# Fitting an antibody to an FCP1 homology domain

The surface this antibody covers joins the target's N-terminal strand to helices and loops near its C-terminus, mixing hydrophobic and charged side chains. The target is an FCP1 homology domain-containing protein from a marine sediment metagenome.

Target: MSLPIFIDIDGTLTMTGGEPWGEPCPERLQRVRDLVAAGEEVVIWSGGGTAYARAFADKHGLEVMAVVGKPGLMVDDNPNLRPEQRLQTVLPEDFFHDC

Starting antibody Fv: VH: EVQLQQSGPELVQPGASVKISCKTSGYTNDGYIVHWVKQSHGKSLEWIGGILFRFGITSYKQSFKDKATLTVDKSSSTAYMELNSLTSEDSAVYYCATTNFDYWGQGTLVTVSA VL: DILLTQSPAILSVSPGERVSFSCRASQSIDNSLHWFQQRINGSPRLLIEYASNLASGIPSRFSGSGSGTDFTLTINSVESEDIADYYCQQGKSRPVTFGSGTKLEIK

Predicted starting complex, target first:
Amino acid sequence: MSLPIFIDIDGTLTMTGGEPWGEPCPERLQRVRDLVAAGEEVVIWSGGGTAYARAFADKHGLEVMAVVGKPGLMVDDNPNLRPEQRLQTVLPEDFFHDC
Amino acid sequence: EVQLQQSGPELVQPGASVKISCKTSGYTNDGYIVHWVKQSHGKSLEWIGGILFRFGITSYKQSFKDKATLTVDKSSSTAYMELNSLTSEDSAVYYCATTNFDYWGQGTLVTVSA
Amino acid sequence: DILLTQSPAILSVSPGERVSFSCRASQSIDNSLHWFQQRINGSPRLLIEYASNLASGIPSRFSGSGSGTDFTLTINSVESEDIADYYCQQGKSRPVTFGSGTKLEIK
């Protein structure tokens, strides 16, 4: 069973460091659009918060399942996850081959 | 818990190819990487590459791009590494490991004989 | 590629002694430095992740410290079961790289 893919903005879809609205990688943006077109559930998220992430997605026409800030607090009945139960995080270069 | 079970040792001739398997179990979803690591006798660990299980997206160390091919079979939860054009320098133990190198297979010895 | 230099190549100590392993990175890797143990005929085993975080199931006599380029693995009181090779690994960037290893011998 495949679950939603959470994709970061700064340092992932943009290349020029943590500047808001830094230079995006057009190829990575297109890869996101291709994933959505293929039926994947993609979420854009950012430590900069929901408004920041929404502005980025709107500027670049990213029509994804959701756009949210990264969580500051998670409430869950299973707080002590084993390593394999945790969210698997990969580097942008593990997922994208451009930029 | 998570287990990575590798295929058994291989004795092969120079110029041949070999395909090593790494069966994963214990994951609840397909959002992980399988890494492959080479360890030559008396030498350190060398990363070959990784494959994102869900999409089959691969990343390779440059020196292995023409040597190794990584694939996955999602129906059997198995990752594969094929090594081509084998030479004596390819004789080593090969490991698979997970995204954060927190789980490792038992290793597969490949011996390339003259 | 990020080069990891481990020193010394061999440490020979008595049971109960404190021992430290050094790993130096060729450029800053923040805290993305991980330590592994490999016993003879065994697979690598994760000991420390992100410089100082003890991995699940690892005895508390193991600890890690450092950031940037200089990192240390310490065993407070060495036990005979700690005979192994020890490797550092950086996860900051690709390609993934490992140090050359330090062999721990127990007298």
């Amino acid at each position: 069973m495949s679950l939603p893919i959470f994709i970061d903005i700064d340092g992932t879809l943009t290349m020029t460091g943590g500047e808001p609205w830094g230079e995006p990688c057009p190829e990575r943006l297109q890869r996101v659009r291709d994933l959505v077109a293929a039926g994947e559930e993609v979420v854009i998220w950012s430590g900069g918060g929901t408004a920041y992430a929404r502005a980025f997605a709107d500027k670049h026409g990213l029509e994804v399942m959701a756009v949210v800030g990264k969580p500051g607090l998670m409430v869950d009945d299973n707080p002590n996850l084993r390593p394999e139960q945790r969210l698997q995080t990969v580097l942008p270069e593990d997922f994208f081959h451009d930029c | 818990e998570v287990q990575l079970q590798q295929s058994g040792p291989e004795l092969v001739q120079p110029g041949a190819s070999v395909k090593i398997s790494c069966k994963t179990s214990g994951y609840t979803n397909d959002g992980y990487i399988v890494h492959w690591v080479k360890q030559s006798h008396g030498k350190s660990l060398e990363w070959i590459g990784g494959i994102l299980f869900r999409f089959g997206i691969t990343s390779y160390k440059q020196s292995f791009k023409d040597k190794a091919t990584l694939t996955v079979d999602k129906s059997s939860s198995t990752a594969y590494m094929e090594l081509n054009s084998l030479t004596s320098e390819d004789s080593a133990v090969y490991y698979c490991a997970t995204t954060n190198f927190d789980y490792w297979g038992q290793g597969t010895l490949v011996t390339v004989s003259a | 590629d990020i080069l990891l230099t481990q020193s010394p190549a061999i440490l020979s100590v008595s049971p109960g002694e404190r021992v430290s392993f050094s790993c130096r990175a060729s450029q800053s890797i923040d805290n993305s430095l991980h330590w592994f143990q490999q016993r003879i005929n065994g697979s690598p085993r994760l000991l420390i992740e992100y410089a100082s975080n003890l991995a699940s199931g690892i005895p508390s006599r193991f600890s890690g410290s450092g950031s940037g380029t200089d990192f240390t693995l310490t065993i407070n009181s060495v036990e005979s079961e700690d005979i192994a090779d020890y490797y550092c690994q950086q996860g900051k960037s690709r390609p993934v790289t490992f140090g050359s290893g330090t062999k721990l011998e127990i007298k």

All structures and binding outcomes here are computed, not measured. Binder residues are marked HC (heavy chain) or LC (light chain) and numbered sequentially along each chain. Each round mutates the current lead, and only improvements carry forward.

## Round 1

Q: HC G31 grazes target Q88. Would G to T at position 31 loosen the predicted grip?

A: Yes, greatly, and the mutation is dropped. The complex cannot be modelled reliably. Threonine's branching next to the backbone may distort this loop.

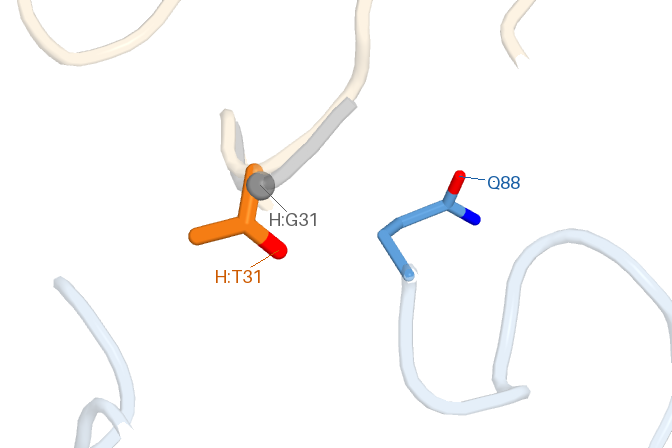
HC G to T at position 31 beside target Q88, with the old residue gray, the new one orange and the target's residues blue. Throughout, dashed lines are the polar contacts of just the one model drawn; a bond that most other predictions lack is treated as absent in the text.

## Round 2

Q: HC I33 rests on target V90 and D94, and HC F55 on target I5, L35, E40 and F95. With I to F at position 33 and F to L at position 55, is the predicted binder stronger or weaker?

A: Weaker, so the lead stands. No dependable structure emerges. Leucine may underfill the hydrophobic patch, or phenylalanine may crowd target V90.

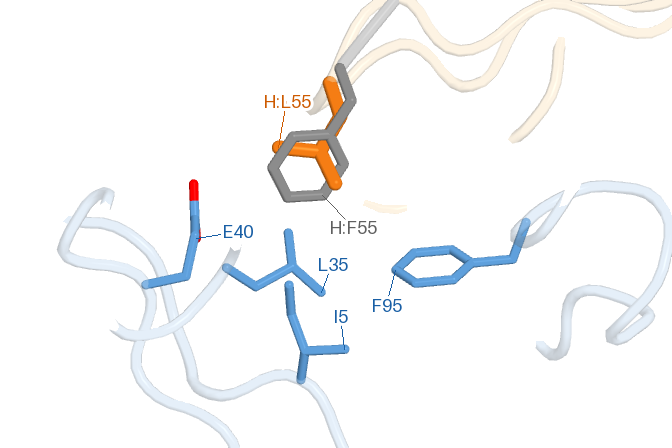
HC F to L at position 55, with target I5, L35, E40 and F95.

## Round 3

Q: HC D30 hydrogen-bonds to target S2, and HC I33 meets target V90 and D94. Could D to N at position 30 and I to V at position 33 cost some grip?

A: Yes, the predicted grip loosens sharply, and both are discarded. The binder's placement is uncertain, so contacts cannot show whether the lost charge or the shorter side chain matters.

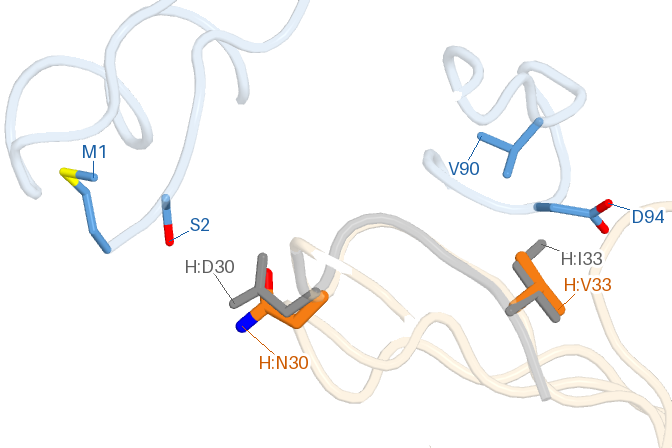
HC D to N at position 30 and I to V at position 33, with target M1, S2, V90 and D94.

## Round 4

Q: HC D102 just brushes target P83. True or false: D to Y at position 102 changes binding very little.

A: False; predicted binding improves, and this becomes the current lead. HC Y102 packs against target P83, probably because an aromatic face suits proline's nonpolar ring better than a carboxylate does. Elsewhere, HC D30 and S59 gain hydrogen bonds to target M1 and D94 respectively, while HC T99 loses its bond to target Q88.

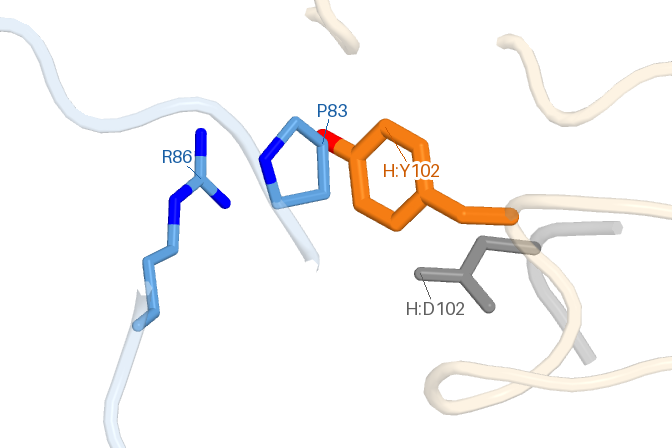
HC D to Y at position 102, with target P83 and R86.

## Round 5

Q: HC R54 lies against target S2 and I5, hydrogen-bonds to the L3 backbone and forms a salt bridge with E40. HC T99 touches target P83. What is the impact of R to K at position 54 with T to N at position 99?

A: Predicted binding strength decreases, and neither is kept. HC K54 retains the salt bridge and bonds to target S2, but leaves L3 and I5. HC N99 meets target P83, E84 and Q88, while HC D30 loses target M1 and S2. A poorer hold on the target's N-terminal stretch may be responsible.

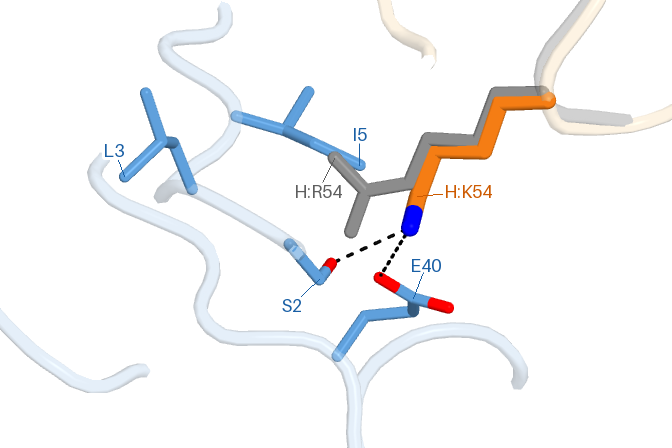
HC R to K at position 54, with target S2, L3, I5 and E40.

## Round 6

Q: HC L52 contacts target F95, and HC Y103 both touches and hydrogen-bonds to target E84. Would a variant with L to Y at position 52 and Y to H at position 103 lose grip?

A: Yes, its predicted grip is far looser, so the lead stays. Without a trustworthy structure, crowding at target F95 and poorer reach to E84 are only possibilities.

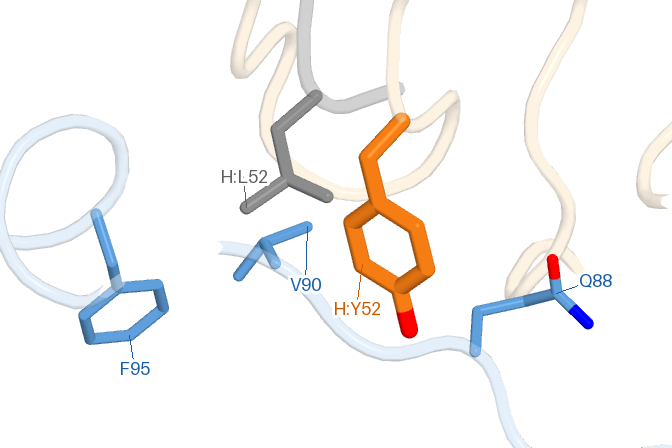
HC L to Y at position 52, with target Q88, V90 and F95.

## Round 7

Q: LC N31 has no consistent target contact. Does N to D at position 31 give a stronger binder or a weaker one?

A: A much weaker one is predicted, and it is set aside. LC D31 makes no lasting contact either, while HC S59 loses its bond to target D94 and HC T99 leaves target P83. Local contacts do not explain so large a fall.

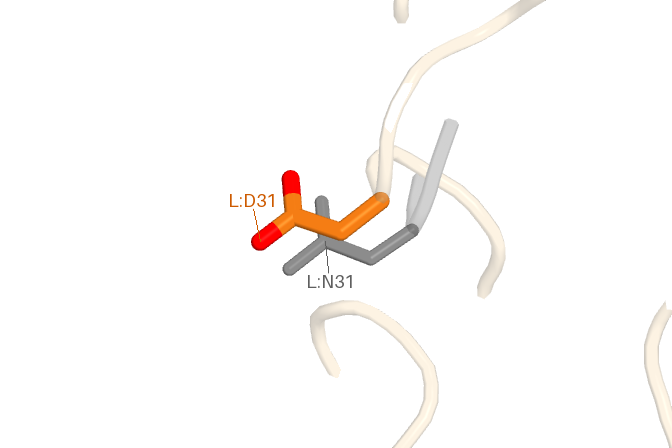
HC-partner chain LC with N to D at position 31, and no target residue close enough to draw.

## Round 8

Q: HC R54 engages target S2, L3, I5 and E40, and HC Y103 holds target E84. Could R to K at position 54 and Y to V at position 103 cost some grip?

A: Yes, the modelled grip loosens, and both are dropped. HC K54 again reaches only target S2 and E40. HC V103 and Y27 lose target E84, and HC D30 loses its hydrogen bonds, although HC Y32 and T99 pick up target Q88. Lysine is a suspect in both of its rounds, but valine also seems too short.

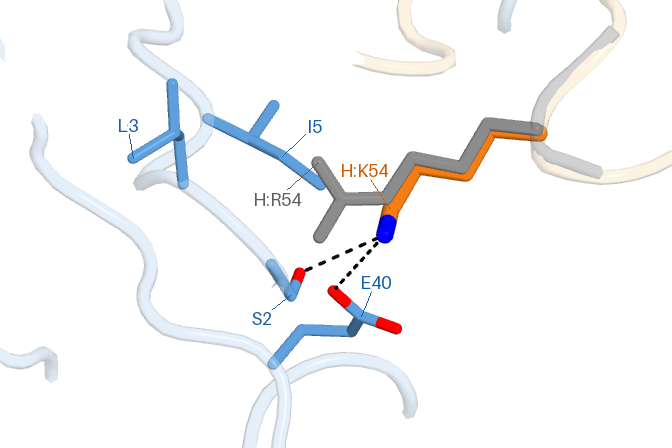
HC R to K at position 54, with target S2, L3, I5 and E40.

## Round 9

Q: HC D30 hydrogen-bonds to target M1 and S2, and HC I33 sits on target V90. True or false: D to T at position 30 with I to V at position 33 changes binding very little.

A: False; predicted binding deteriorates, and the lead is unchanged. HC T30 has no stable contact, and HC V33 scarcely reaches target V90. Either loss could outweigh the contacts that HC Y32 and T99 gain with target Q88.

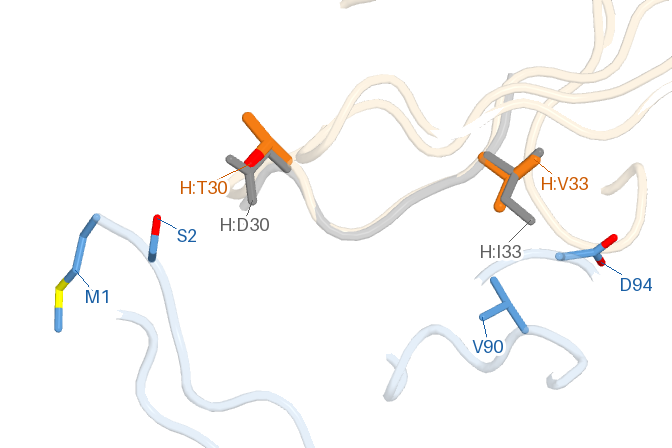
HC D to T at position 30 and I to V at position 33, with target M1, S2, V90 and D94.

## Round 10

Q: HC D30 holds target M1 and S2, while HC F55 covers target I5, L35, E40 and F95. What is the impact of D to S at position 30 with F to P at position 55?

A: Predicted binding strength decreases steeply, and neither is kept. The new contacts are uncertain. Proline plausibly uncovers the hydrophobic patch and bends the loop, though serine may contribute.

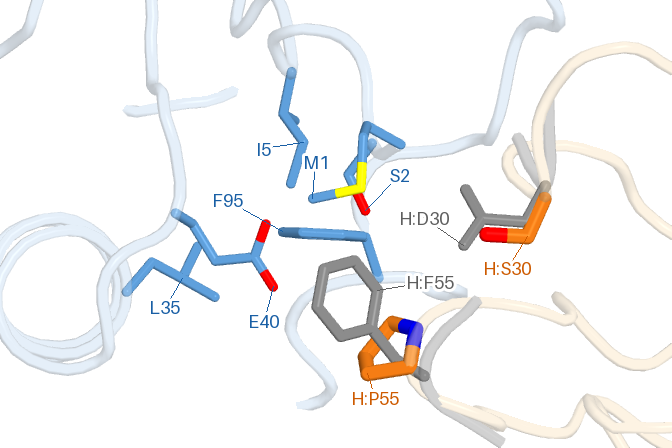
HC D to S at position 30 and F to P at position 55, with target M1, S2, I5, L35, E40 and F95.

## Round 11

Q: The backbone of HC T58 hydrogen-bonds to target H97. Would T to V at position 58 loosen the grip?

A: No, the predicted grip stays about the same, and the lead keeps threonine. HC V58 makes the same backbone bond, which probably explains why the side-chain hydroxyl is dispensable.

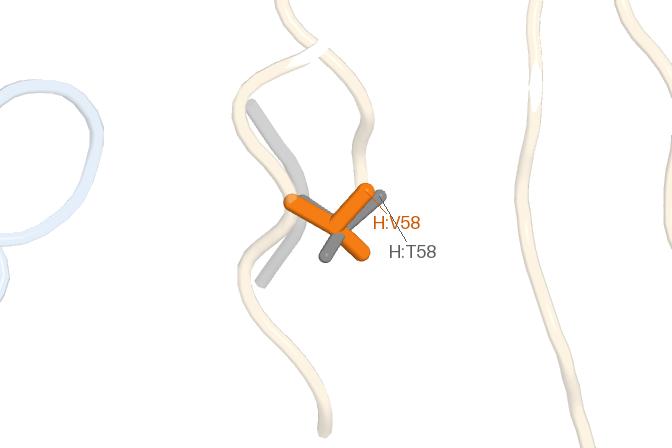
HC T to V at position 58, with no target residue drawn.

## Round 12

Q: HC G31 skims target Q88, and HC I57 contacts target F95 and H97. Do G to Y at position 31 and I to F at position 57 give a stronger binder or a weaker one?

A: A stronger one is predicted, and it becomes the current lead. HC Y31 lies against target L3 and I5 and hydrogen-bonds to the L3 backbone, while HC F57 meets target R31 and F95. HC T99 regains target Q88, and HC D30 releases target M1 and S2. Both rings probably bury more nonpolar surface, but their contributions cannot be separated.

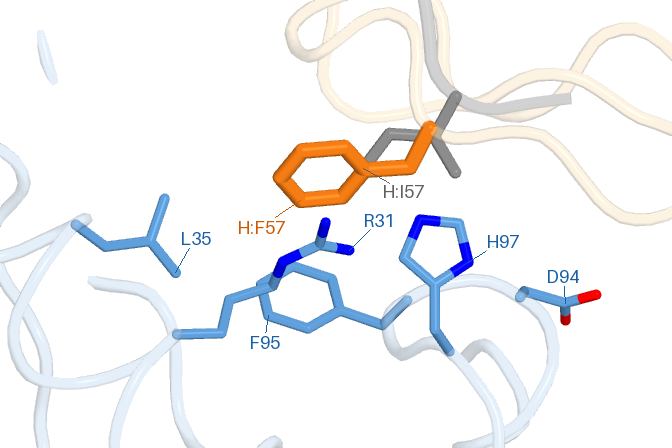
HC I to F at position 57, with target R31, L35, D94, F95 and H97.

## Round 13

Q: HC T28 has no regular target contact, and LC S93 lightly touches target L91. Could T to W at HC position 28 and S to G at LC position 93 cost some grip?

A: No, the computed grip stays much as before, and neither is adopted. HC W28 reaches target Q85, and LC G93 still grazes target L91. The added contact may be too exposed to help.

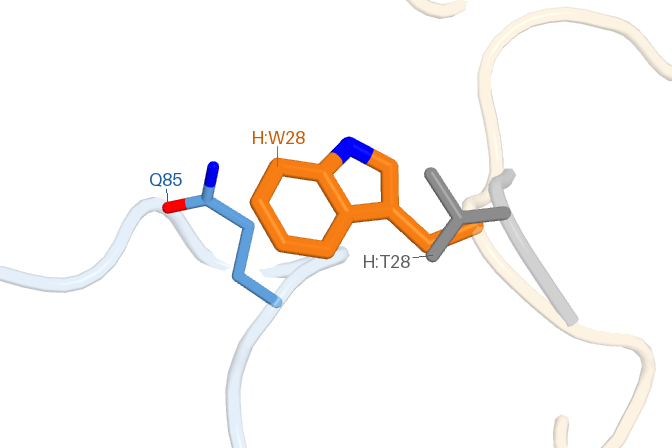
HC T to W at position 28, with target Q85.

## Round 14

Q: HC I33 rests on target V90 and D94, while LC S56 has no persistent contact. True or false: I to L at HC position 33 with S to F at LC position 56 changes binding very little.

A: False; predicted binding improves, and both join the current lead. HC L33 keeps the same partners, and LC F56 just reaches target R82. Leucine may fit more comfortably, but these small contact changes do not clearly explain the gain.

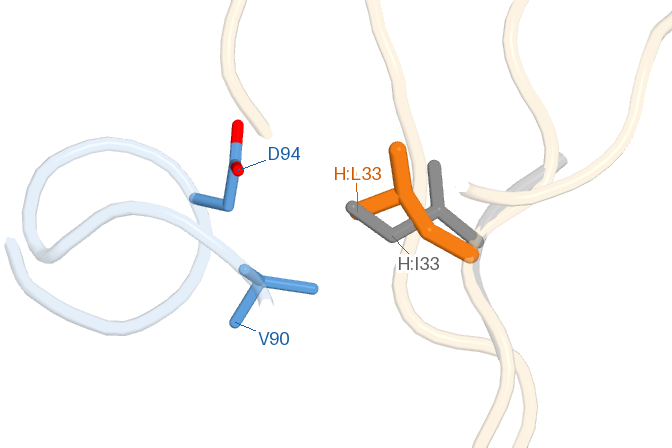
HC I to L at position 33, with target V90 and D94.

## Round 15

Q: HC Y27 touches target E84, while HC Y103 lies on target P83 and E84 and hydrogen-bonds to the latter. What is the impact of Y to E at position 27 with Y to W at position 103?

A: Predicted binding strength is essentially unaffected, so the lead stands. HC E27 bonds to target Q88, and HC W103 keeps the packing without the hydrogen bond. HC Y32 gains target Q88 and LC F56 gains target P83, while HC V2 loses target E84. Gains and losses may cancel.

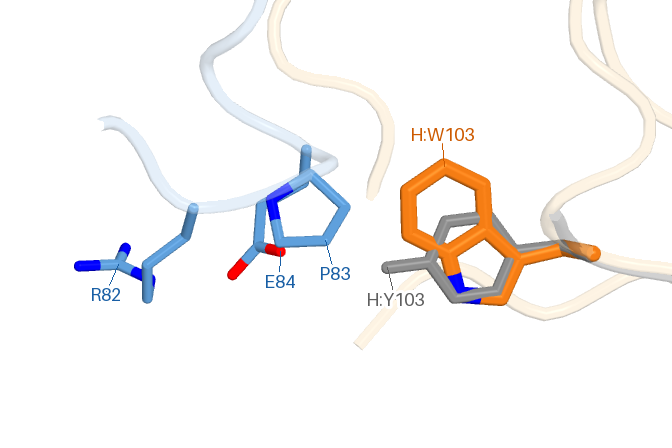
HC Y to W at position 103, with target R82, P83 and E84.

## Round 16

Q: HC Y27 touches target E84, while LC R94 lies along target L91 and E93 and forms a salt bridge with D94. Would Y to F at HC position 27 and R to H at LC position 94 loosen the grip?

A: No, the predicted grip is about the same, and neither carries forward. HC F27 keeps target E84, and LC H94 contacts target E93 and D94, hydrogen-bonding to the latter. HC Y102 gains a bond to target R86, and LC F56 meets target P83. These contacts may offset the lost salt bridge.

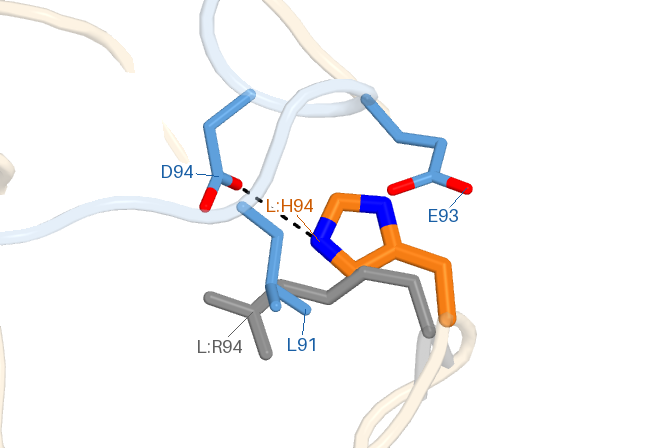
LC R to H at position 94, with target L91, E93 and D94.

## What this target wants

The best design comes from round 14 and is predicted to bind far better than the start, with a confidently modelled interface. It carries HC Y31, L33, F57 and Y102, plus LC F56.

Final sequence: VH: EVQLQQSGPELVQPGASVKISCKTSGYTNDYYLVHWVKQSHGKSLEWIGGILFRFGFTSYKQSFKDKATLTVDKSSSTAYMELNSLTSEDSAVYYCATTNFYYWGQGTLVTVSA VL: DILLTQSPAILSVSPGERVSFSCRASQSIDNSLHWFQQRINGSPRLLIEYASNLAFGIPSRFSGSGSGTDFTLTINSVESEDIADYYCQQGKSRPVTFGSGTKLEIK

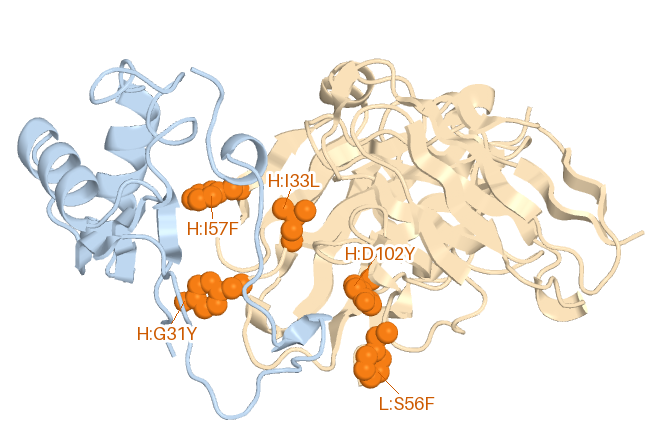
The final complex, with the target pale blue, the binder pale orange and the side chains that differ from the start as orange spheres.

The predictions favor aromatic rings over the target's nonpolar patches. HC Y102 on target P83 is the only gain traced to a single mutation. HC Y31 on target L3 and I5 and HC F57 on target R31 and F95 are favored as a pair, alongside HC F55 over target I5, L35 and F95. Medium aliphatic side chains, HC L33 and L52, suit target V90 and F95, and a large aromatic at HC position 103 covers target P83 and E84.

Polar partners surround this packing: HC R54 with target E40, HC T99 with target Q88, LC E49 with target R86, and HC S59 and LC R94 with target D94.

The predictions argue most directly against HC T31 and LC D31. They also disfavor HC K54, Y52, V33 or F33, L55 or P55, H103 or V103, and the replacements tried for HC D30, although each of these appears only alongside another mutation.